Antibody variants against Cx9C motif-containing protein 4

The target is mitochondrial Cx9C motif-containing protein 4 from Agaricomycetes: MAASDDPPCQTEACSLHDCLKKNTYAPDKCDRHLRNLYDCCQRMYDQSGGKGESTACPMPQVVARWIKAHPRK

The starting binder is an antibody Fv: VH: EVQLVQSGAEVKKPGESLKISCKGSGYDYPYIAIGWVRQMPGKGLEWMGMIFLFVSFIYYSEKFKVQVTISADKSISTAYLQWSSLKASDTAMYYCARINLSRKQVSDYWGQGTLVTVSS VL: DIVMTQTPLSLSVTPGQPASISCRSSQSLVNSENDSGLHWYLQKPGQSPQLLIYEASNRFSGVPDRFSGSGSGTDFTLKISRVEAEDVGVYYCMQRTFWPFTFGQGTKVEIK

Predicted starting complex, target first:
Amino acid sequence: MAASDDPPCQTEACSLHDCLKKNTYAPDKCDRHLRNLYDCCQRMYDQSGGKGESTACPMPQVVARWIKAHPRK
Amino acid sequence: EVQLVQSGAEVKKPGESLKISCKGSGYDYPYIAIGWVRQMPGKGLEWMGMIFLFVSFIYYSEKFKVQVTISADKSISTAYLQWSSLKASDTAMYYCARINLSRKQVSDYWGQGTLVTVSS
Amino acid sequence: DIVMTQTPLSLSVTPGQPASISCRSSQSLVNSENDSGLHWYLQKPGQSPQLLIYEASNRFSGVPDRFSGSGSGTDFTLKISRVEAEDVGVYYCMQRTFWPFTFGQGTKVEIK
């Protein structure tokens, strides 16, 4: 549902932000939140043919590069 | 091989706007922030704020929150510090620094500094 | 904001002699992970700051072993066992346990 947010993926961005505030010196504890955000951003880009935008998401090539470098297990 | 390169020195008059830049490379780690540090002539160092590059979160120190705007381009290669209306008291050296927020990696990368001079 | 207080603010040292700089925070810097977010930087004349010591006592890569840091909680010390000409500049402690990060006032070290 978060790809349907306004802006898209706002829920995932807020979750990541809250986690980073609680874990200032251990941001690695927030990796699943970052993954969730980027998965949401990728879904938004896939659904819009790469033309969608959100203030919660970096550019499509940044998201794609990160996901490629961090495959799911 | 992270390198931070800042835009060149600026001479401005009060009331003018200004946007200075900090360009880096090697941005594959998600918990990197670019912070801005002010050093007034003959004075010490002060953190102004920082921006997390991959998630565009921006934290300001309260002193600077309404005085400057911190941003980054969408490619997240360049961070910016900008003023809408400069004052003579904005005369200072401005450094950018790469902040690694993970305790597992320690790094120390600073830009060369951008001298901003504001005088009538 | 956490106030970081350095003493002395200025230090004139004969080459080869030791130097010691104190840094005190207005509140404890120990977080829930038992790490101190206390760093020491050197700003040589005309240069950007460079990291010397991180998390109170760890030397950063490439920093000579004549530099050492100690302390916890609110009281921290940087020591230079034998000051050399290349060590001149302004030394800053900086805390990053709490946002906003804050620097001490700086300690200017000169060779006499």
């Amino acid at each position: 549902m978060a790809a349907s947010d306004d802006p898209p993926c706002q829920t995932e961005a807020c979750s990541l932000h809250d986690c980073l505030k609680k874990n200032t010196y251990a941001p690695d504890k927030c990796d699943r939140h970052l993954r969730n955000l980027y998965d949401c951003c990728q879904r938004m880009y896939d659904q819009s043919g790469g033309k969608g935008e959100s203030t919660a998401c970096p550019m499509p090539q940044v998201v794609a590069r990160w996901i490629k470098a961090h495959p799911r297990k | 091989e992270v390198q931070l390169v800042q835009s060149g020195a600026e001479v401005k008059k009060p009331g003018e706007s200004l946007k200075i830049s900090c360009k880096g490379s090697g941005y594959d780690y998600p918990y990197i922030a670019i912070g801005w540090v002010r050093q007034m002539p003959g004075k010490g160092l002060e953190w102004m704020g920082m921006i997390f590059l991959f998630v565009s979160f921006i934290y300001y120190s309260e002193k600077f929150k309404v005085q400057v705007t911190i941003s980054a381009d969408k490619s997240i290669s360049t961070a910016y510090l900008q003023w809408s209306s400069l004052k003579a008291s904005d005369t200072a050296m401005y450094y950018c620094a790469r902040i690694n927020l993970s305790r597992k990696q320690v790094s120390d990368y600073w830009g060369q500094g951008t001298l901003v001079t504001v005088s009538s | 904001d956490i106030v970081m207080t350095q003493t002395p603010l200025s230090l004139s040292v004969t080459p080869g002699q030791p130097a010691s700089i104190s840094c005190r925070s207005s509140q404890s810097l120990v977080n829930s992970e038992n790490d101190s977010g206390l760093h020491w930087y050197l700003q040589k004349p005309g240069q950007s700051p460079q990291l010397l010591i991180y998390e109170a006592s760890n030397r950063f890569s490439g920093v000579p072993d004549r530099f050492s840091g100690s302390g916890s909680g609110t009281d921290f010390t940087l020591k230079i066992s034998r000051v050399e000409a290349e060590d001149v500049g302004v030394y800053y402690c900086m805390q990053r346990t709490f946002w906003p990060f804050t620097f001490g006032q700086g300690t200017k070290v000169e060779i006499k």

The site centres on two helical stretches of the target and the loop between them, which carries Thr24 and Tyr25. It offers nonpolar surface at Leu16, Leu20, Pro27 and Leu34, and charge at Asp28 and Lys29. Numbering runs sequentially along each chain, not by an antibody scheme. All structures and binding effects here are computed, not measured. Each variant is made from the best design so far, the incumbent, and compared with it.

1. Where does heavy-chain S56P/R103P stand relative to the starting design? Ahead in predicted binding, so it becomes the incumbent. Heavy-chain Ser56 has no lasting contact, whereas proline rests against target Ala13 and Ala56, small nonpolar partners that suit its ring. Heavy-chain Pro103 only grazes target Tyr25, giving up the arginine's packing and its hydrogen bond to the backbone. Hydrogen bonds to target Asp28 and Asp31 also go. New packing or stiffer loops may outweigh these losses, but neither proline can take the credit alone.

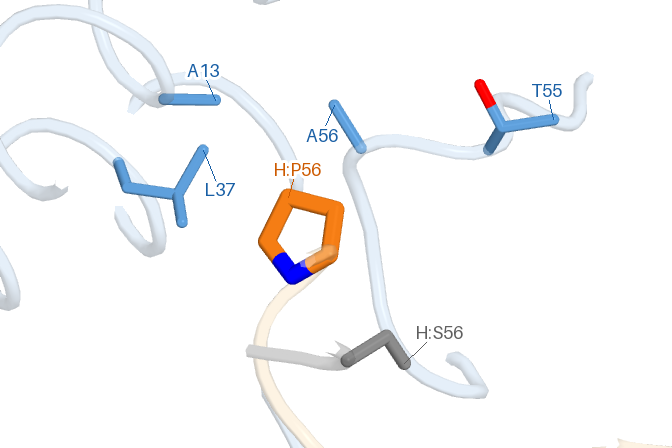
Heavy-chain S56P is shown with the old side chain in gray, the new one in orange, and target Ala13, Leu37, Thr55 and Ala56 in blue. Here and below, any dashes link polar atoms that lie close in one sampled model; the discussion ignores those that don't recur across predictions.

2. What verdict would you give heavy-chain Y31W/K104Y? Unfavourable; predicted binding goes down. Heavy-chain Tyr31 lies against target Leu16, Leu20, Pro27 and Leu34, and tryptophan keeps all but Leu34. Replacing heavy-chain Lys104 also removes a salt bridge to target Asp28. The larger ring may fit less well, though this pair cannot separate that from the lost charge.

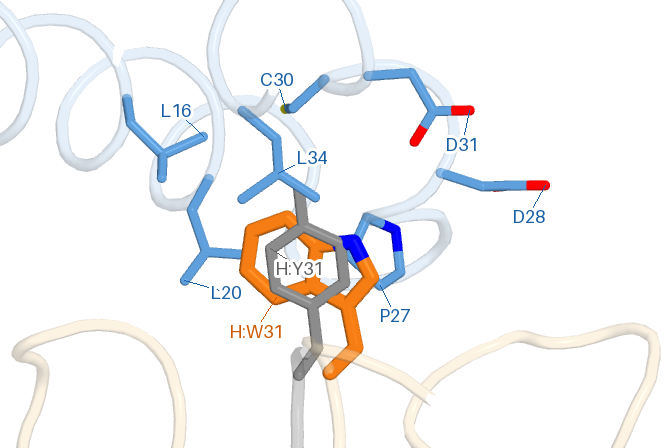
Heavy-chain Y31W is shown with target Leu16, Leu20, Pro27 and Leu34.

3. Is heavy-chain Y31K with light-chain E33G an upgrade? No, a large predicted downgrade. In the incumbent, heavy-chain Tyr31 covers the target's leucine patch and light-chain Glu33 pairs with target Lys29. The variant cannot be placed reliably, so its contacts are unknown. A charge on nonpolar surface and a missing salt bridge are both plausible costs.

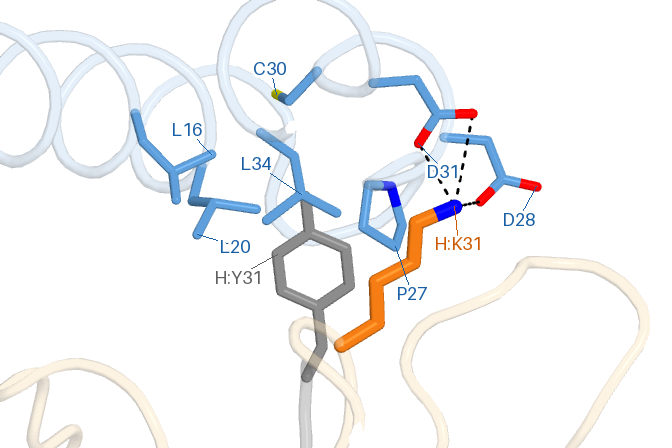
Heavy-chain Y31K is shown with target Leu16, Leu20, Pro27 and Leu34.

4. Where does heavy-chain Y27W stand against the incumbent? Level in predicted binding, and it is not kept. Neither ring makes a persistent contact with the target, so the extra aromatic surface seems to have nothing to work on.

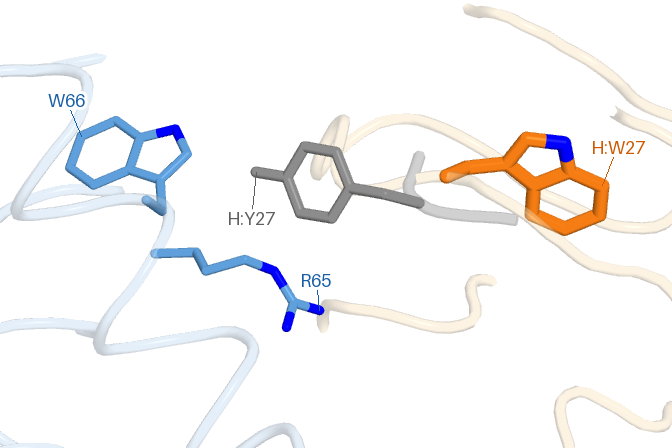
Heavy-chain Y27W is shown with target Arg65 and Trp66.

5. What is your verdict on heavy-chain Y27L/Y59F? Favourable; predicted binding goes up, and both mutations are carried forward. Heavy-chain Tyr59 hydrogen-bonds to target His17, while phenylalanine, lacking the hydroxyl, settles against target Leu20 and Lys21. Light-chain Asn31 also gains a hydrogen bond to the backbone of target Tyr25. Heavy-chain position 27 still has no stable contact, which makes nonpolar packing at 59 the likelier explanation, although the pair does not isolate it.

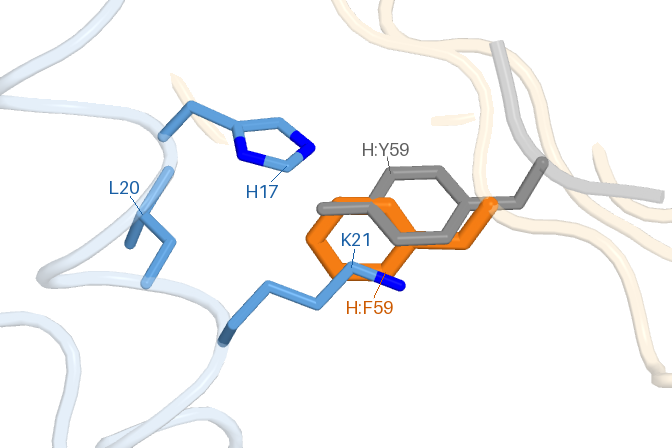
Heavy-chain Y59F is shown with target His17, Leu20 and Lys21.

6. Is light-chain D35W an upgrade? No, more of a sidegrade in the prediction, so the incumbent stays. Aspartate and tryptophan both lean on target Tyr25. Light-chain Glu55 gains packing on that tyrosine as light-chain Asn31 loses it, suggesting that contact is merely redistributed.

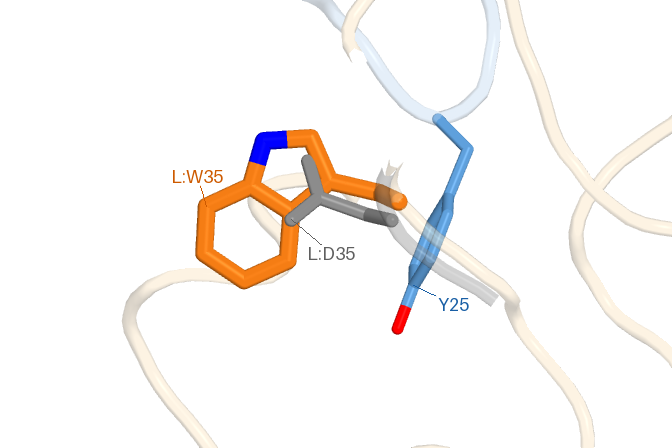
Light-chain D35W is shown with target Tyr25.

7. Where would you place light-chain S32R/W99F? Behind the incumbent in predicted binding. Light-chain Ser32 hydrogen-bonds to target Lys29, and arginine instead brings a positive charge close to that lysine. Light-chain Phe99 sits against target Thr24, which tryptophan only brushes, but light-chain Asn31 loses its bond to the backbone of target Tyr25. Charge repulsion is a reasonable suspect, though it is not tested alone.

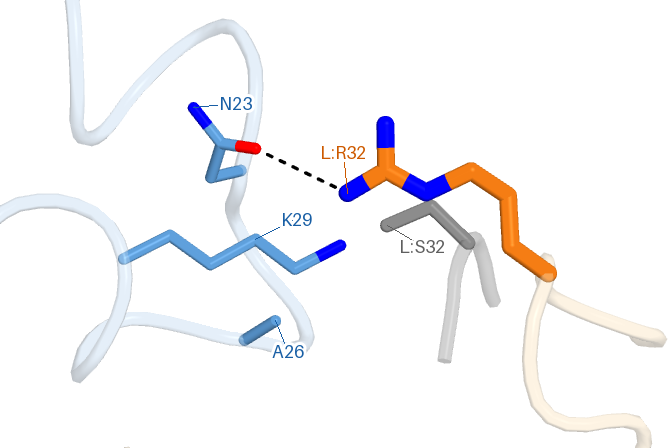
Light-chain S32R is shown with target Asn23, Ala26 and Lys29.

8. How would you judge heavy-chain Y31R/L101R? Very unfavourable; predicted binding falls sharply. Heavy-chain Tyr31 and Leu101 both press on target Pro27, and the tyrosine also reaches target Leu20 and Leu34. No trustworthy arrangement emerges for the variant, so we can only infer that long, charged side chains suit this nonpolar surface poorly.

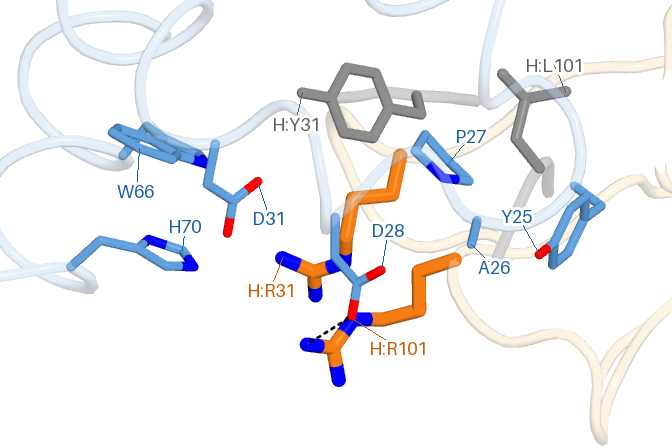
Heavy-chain Y31R/L101R is shown with target Tyr25, Pro27, Asp28 and Asp31.

9. Is light-chain E55M an upgrade? No, a predicted downgrade. The glutamate hydrogen-bonds to target Tyr25, whereas methionine finds no lasting contact. The salt bridge from heavy-chain Lys104 to target Asp28 and the bond from light-chain Asn31 to the target backbone disappear too. This single mutation suggests that a good hydrogen-bond acceptor here helps seat the target loop.

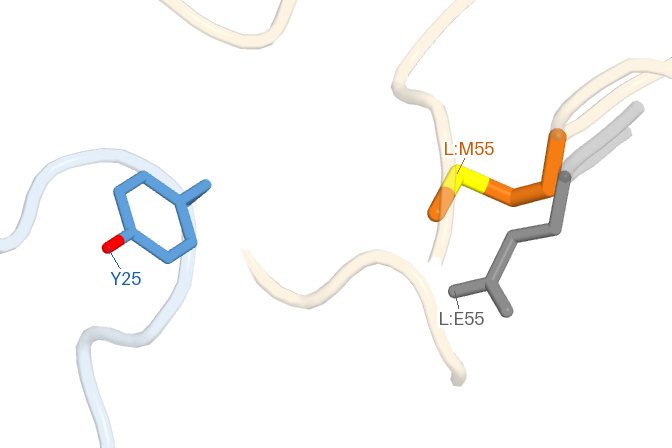
Light-chain E55M is shown with target Tyr25.

10. Where does heavy-chain Y29P/P56I stand? Far behind the incumbent in predicted binding. Isoleucine loses the contact that heavy-chain Pro56 makes with target Ala56, and proline at heavy-chain 29 loses a marginal touch on target Asp28. Contacts elsewhere are both gained and lost, so they do not readily explain so large a drop. Removing proline from one loop and adding it to another may disturb the shape of either.

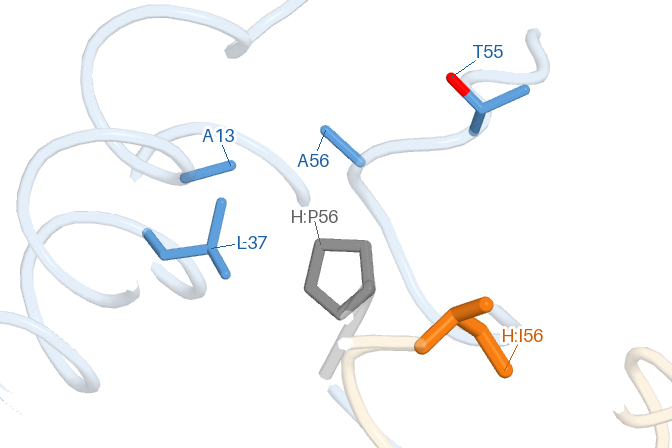
Heavy-chain P56I is shown with target Ala13, Leu37, Thr55 and Ala56.

11. What verdict would you give heavy-chain F59G? Strongly unfavourable; computed binding drops a long way. Phenylalanine lies against target Leu20 and Lys21, and glycine has no side chain to fill that space. The variant's placement is uncertain, but lost packing and a looser backbone could both contribute.

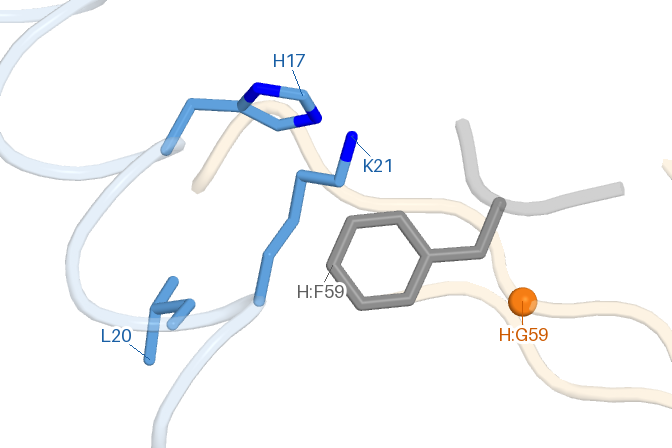
Heavy-chain F59G is shown with target His17, Leu20 and Lys21.

12. Is heavy-chain K104H an upgrade? No, a predicted sidegrade, and lysine stays. Its salt bridge to target Asp28 gives way to a glancing histidine contact at no evident cost. The bridge therefore looks dispensable, which shifts suspicion in variant 2 toward the tryptophan, although tyrosine at heavy-chain 104 could carry its own penalty.

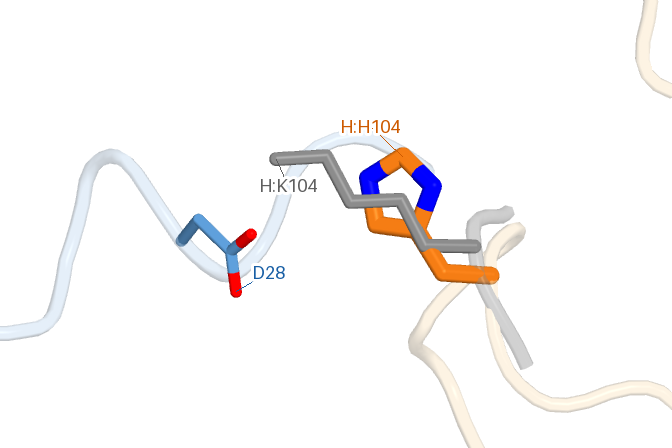
Heavy-chain K104H is shown with target Asp28.

13. Where does light-chain W99I stand relative to the incumbent? Ahead in predicted binding, and it takes over. Tryptophan only skims target Lys21 and Thr24, while isoleucine nestles against that threonine. Heavy-chain Phe59 gains packing on target His17, and light-chain Glu55 gains it on target Tyr25 as light-chain Asn31 loses it. A smaller nonpolar side chain seems to fit better. Phenylalanine also reaches target Thr24 in variant 7, which strengthens the case against the arginine there.

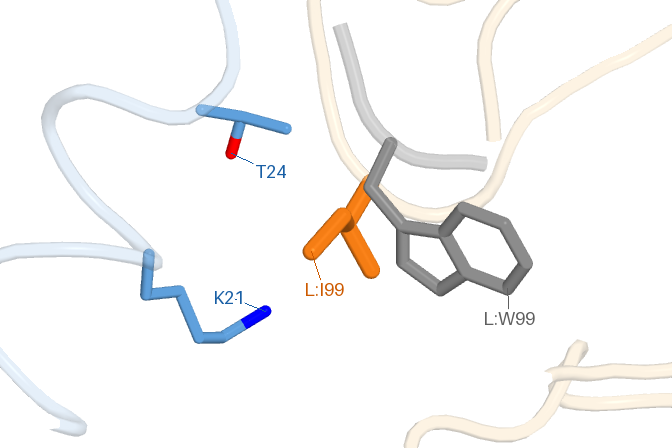
Light-chain W99I is shown with target Lys21 and Thr24.

14. What is your verdict on heavy-chain Y31E/P56S? Very unfavourable; predicted binding falls steeply. The mutations remove the ring that covers target Leu20, Pro27 and Leu34 and the proline that meets target Ala56. There is no dependable model of the new contacts, but glutamate is probably a poor match for nonpolar surface near the acidic target Asp31.

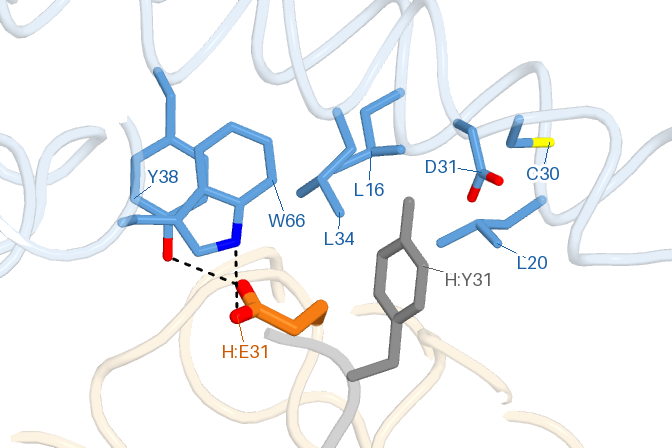
Heavy-chain Y31E is shown with target Leu16, Leu20, Asp31 and Leu34.

15. Is light-chain E55M/I99H an upgrade? No, a large downgrade in modelled binding. Methionine keeps packing on target Tyr25 but loses the hydrogen bond, and histidine scarcely reaches target Thr24, where isoleucine sits. New hydrogen bonds form to that loop, yet other contacts with target Tyr25, Pro27 and Asp28 vanish. The drop exceeds that of E55M alone, hinting that histidine adds a cost, though the incumbents differ.

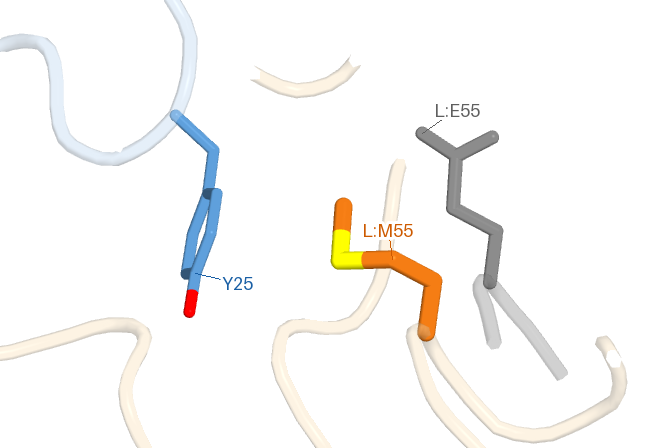
Light-chain E55M is shown beside target Tyr25.

16. Where would you place light-chain S36N? Level with the incumbent in predicted binding, so serine stays. Both side chains only brush target Tyr25, and exchanging one small polar group for another appears to matter little here.

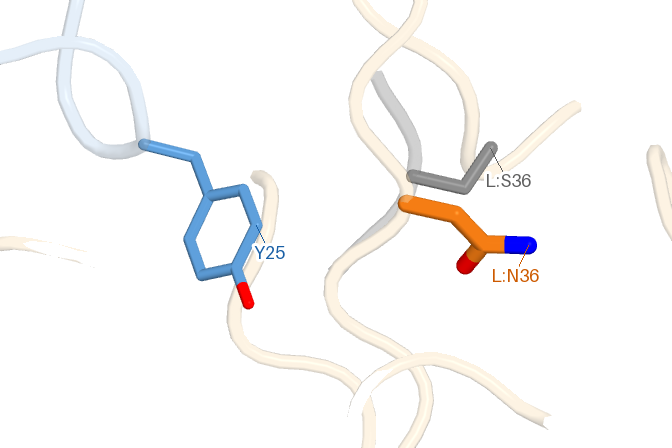
Light-chain S36N is shown with target Tyr25.

The best design overall is variant 13, which carries heavy-chain Y27L/S56P/Y59F/R103P and light-chain W99I. Its interface is confidently modelled, and it is predicted to bind far better than the start.

Its sequence is: VH: EVQLVQSGAEVKKPGESLKISCKGSGLDYPYIAIGWVRQMPGKGLEWMGMIFLFVPFIFYSEKFKVQVTISADKSISTAYLQWSSLKASDTAMYYCARINLSPKQVSDYWGQGTLVTVSS VL: DIVMTQTPLSLSVTPGQPASISCRSSQSLVNSENDSGLHWYLQKPGQSPQLLIYEASNRFSGVPDRFSGSGSGTDFTLKISRVEAEDVGVYYCMQRTFIPFTFGQGTKVEIK

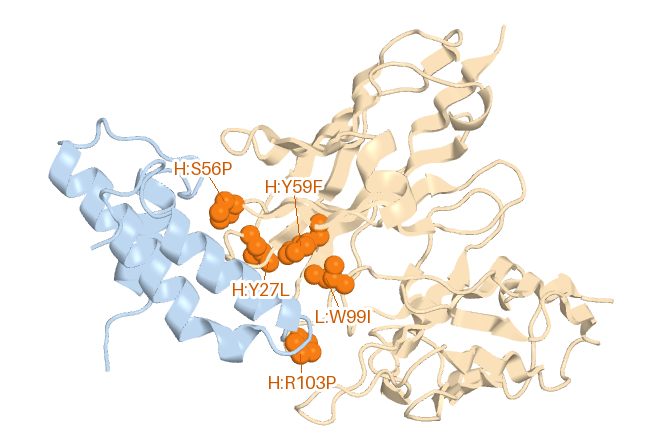
The whole final complex is shown with the target in pale blue, the binder in pale orange and the side chains that differ from the start as orange spheres.

What, then, does this target want? The predictions favour nonpolar packing across its helices. Heavy-chain Tyr31 covers target Leu20, Pro27 and Leu34, and heavy-chain Phe59 meets target His17 and Lys21. Heavy-chain Leu101 and Phe57 add to this surface, though the latter is never varied. Compact side chains are favoured nearby: isoleucine at light-chain 99 against target Thr24, and prolines at heavy-chain 56 and 103, whose benefit is seen only as a pair.

Among polar contacts, the predictions favour light-chain Glu55 as a hydrogen-bond partner for target Tyr25 and, less directly, light-chain Ser32 and Glu33 beside target Lys29. The salt bridge from heavy-chain Lys104 seems optional, and extra bulk at heavy-chain 27 or light-chain 35 brings no predicted gain. The clearest things to avoid are glycine at heavy-chain 59 and methionine at light-chain 55. Paired mutations also argue against charge of either sign at heavy-chain 31 and against positive charge next to target Lys29.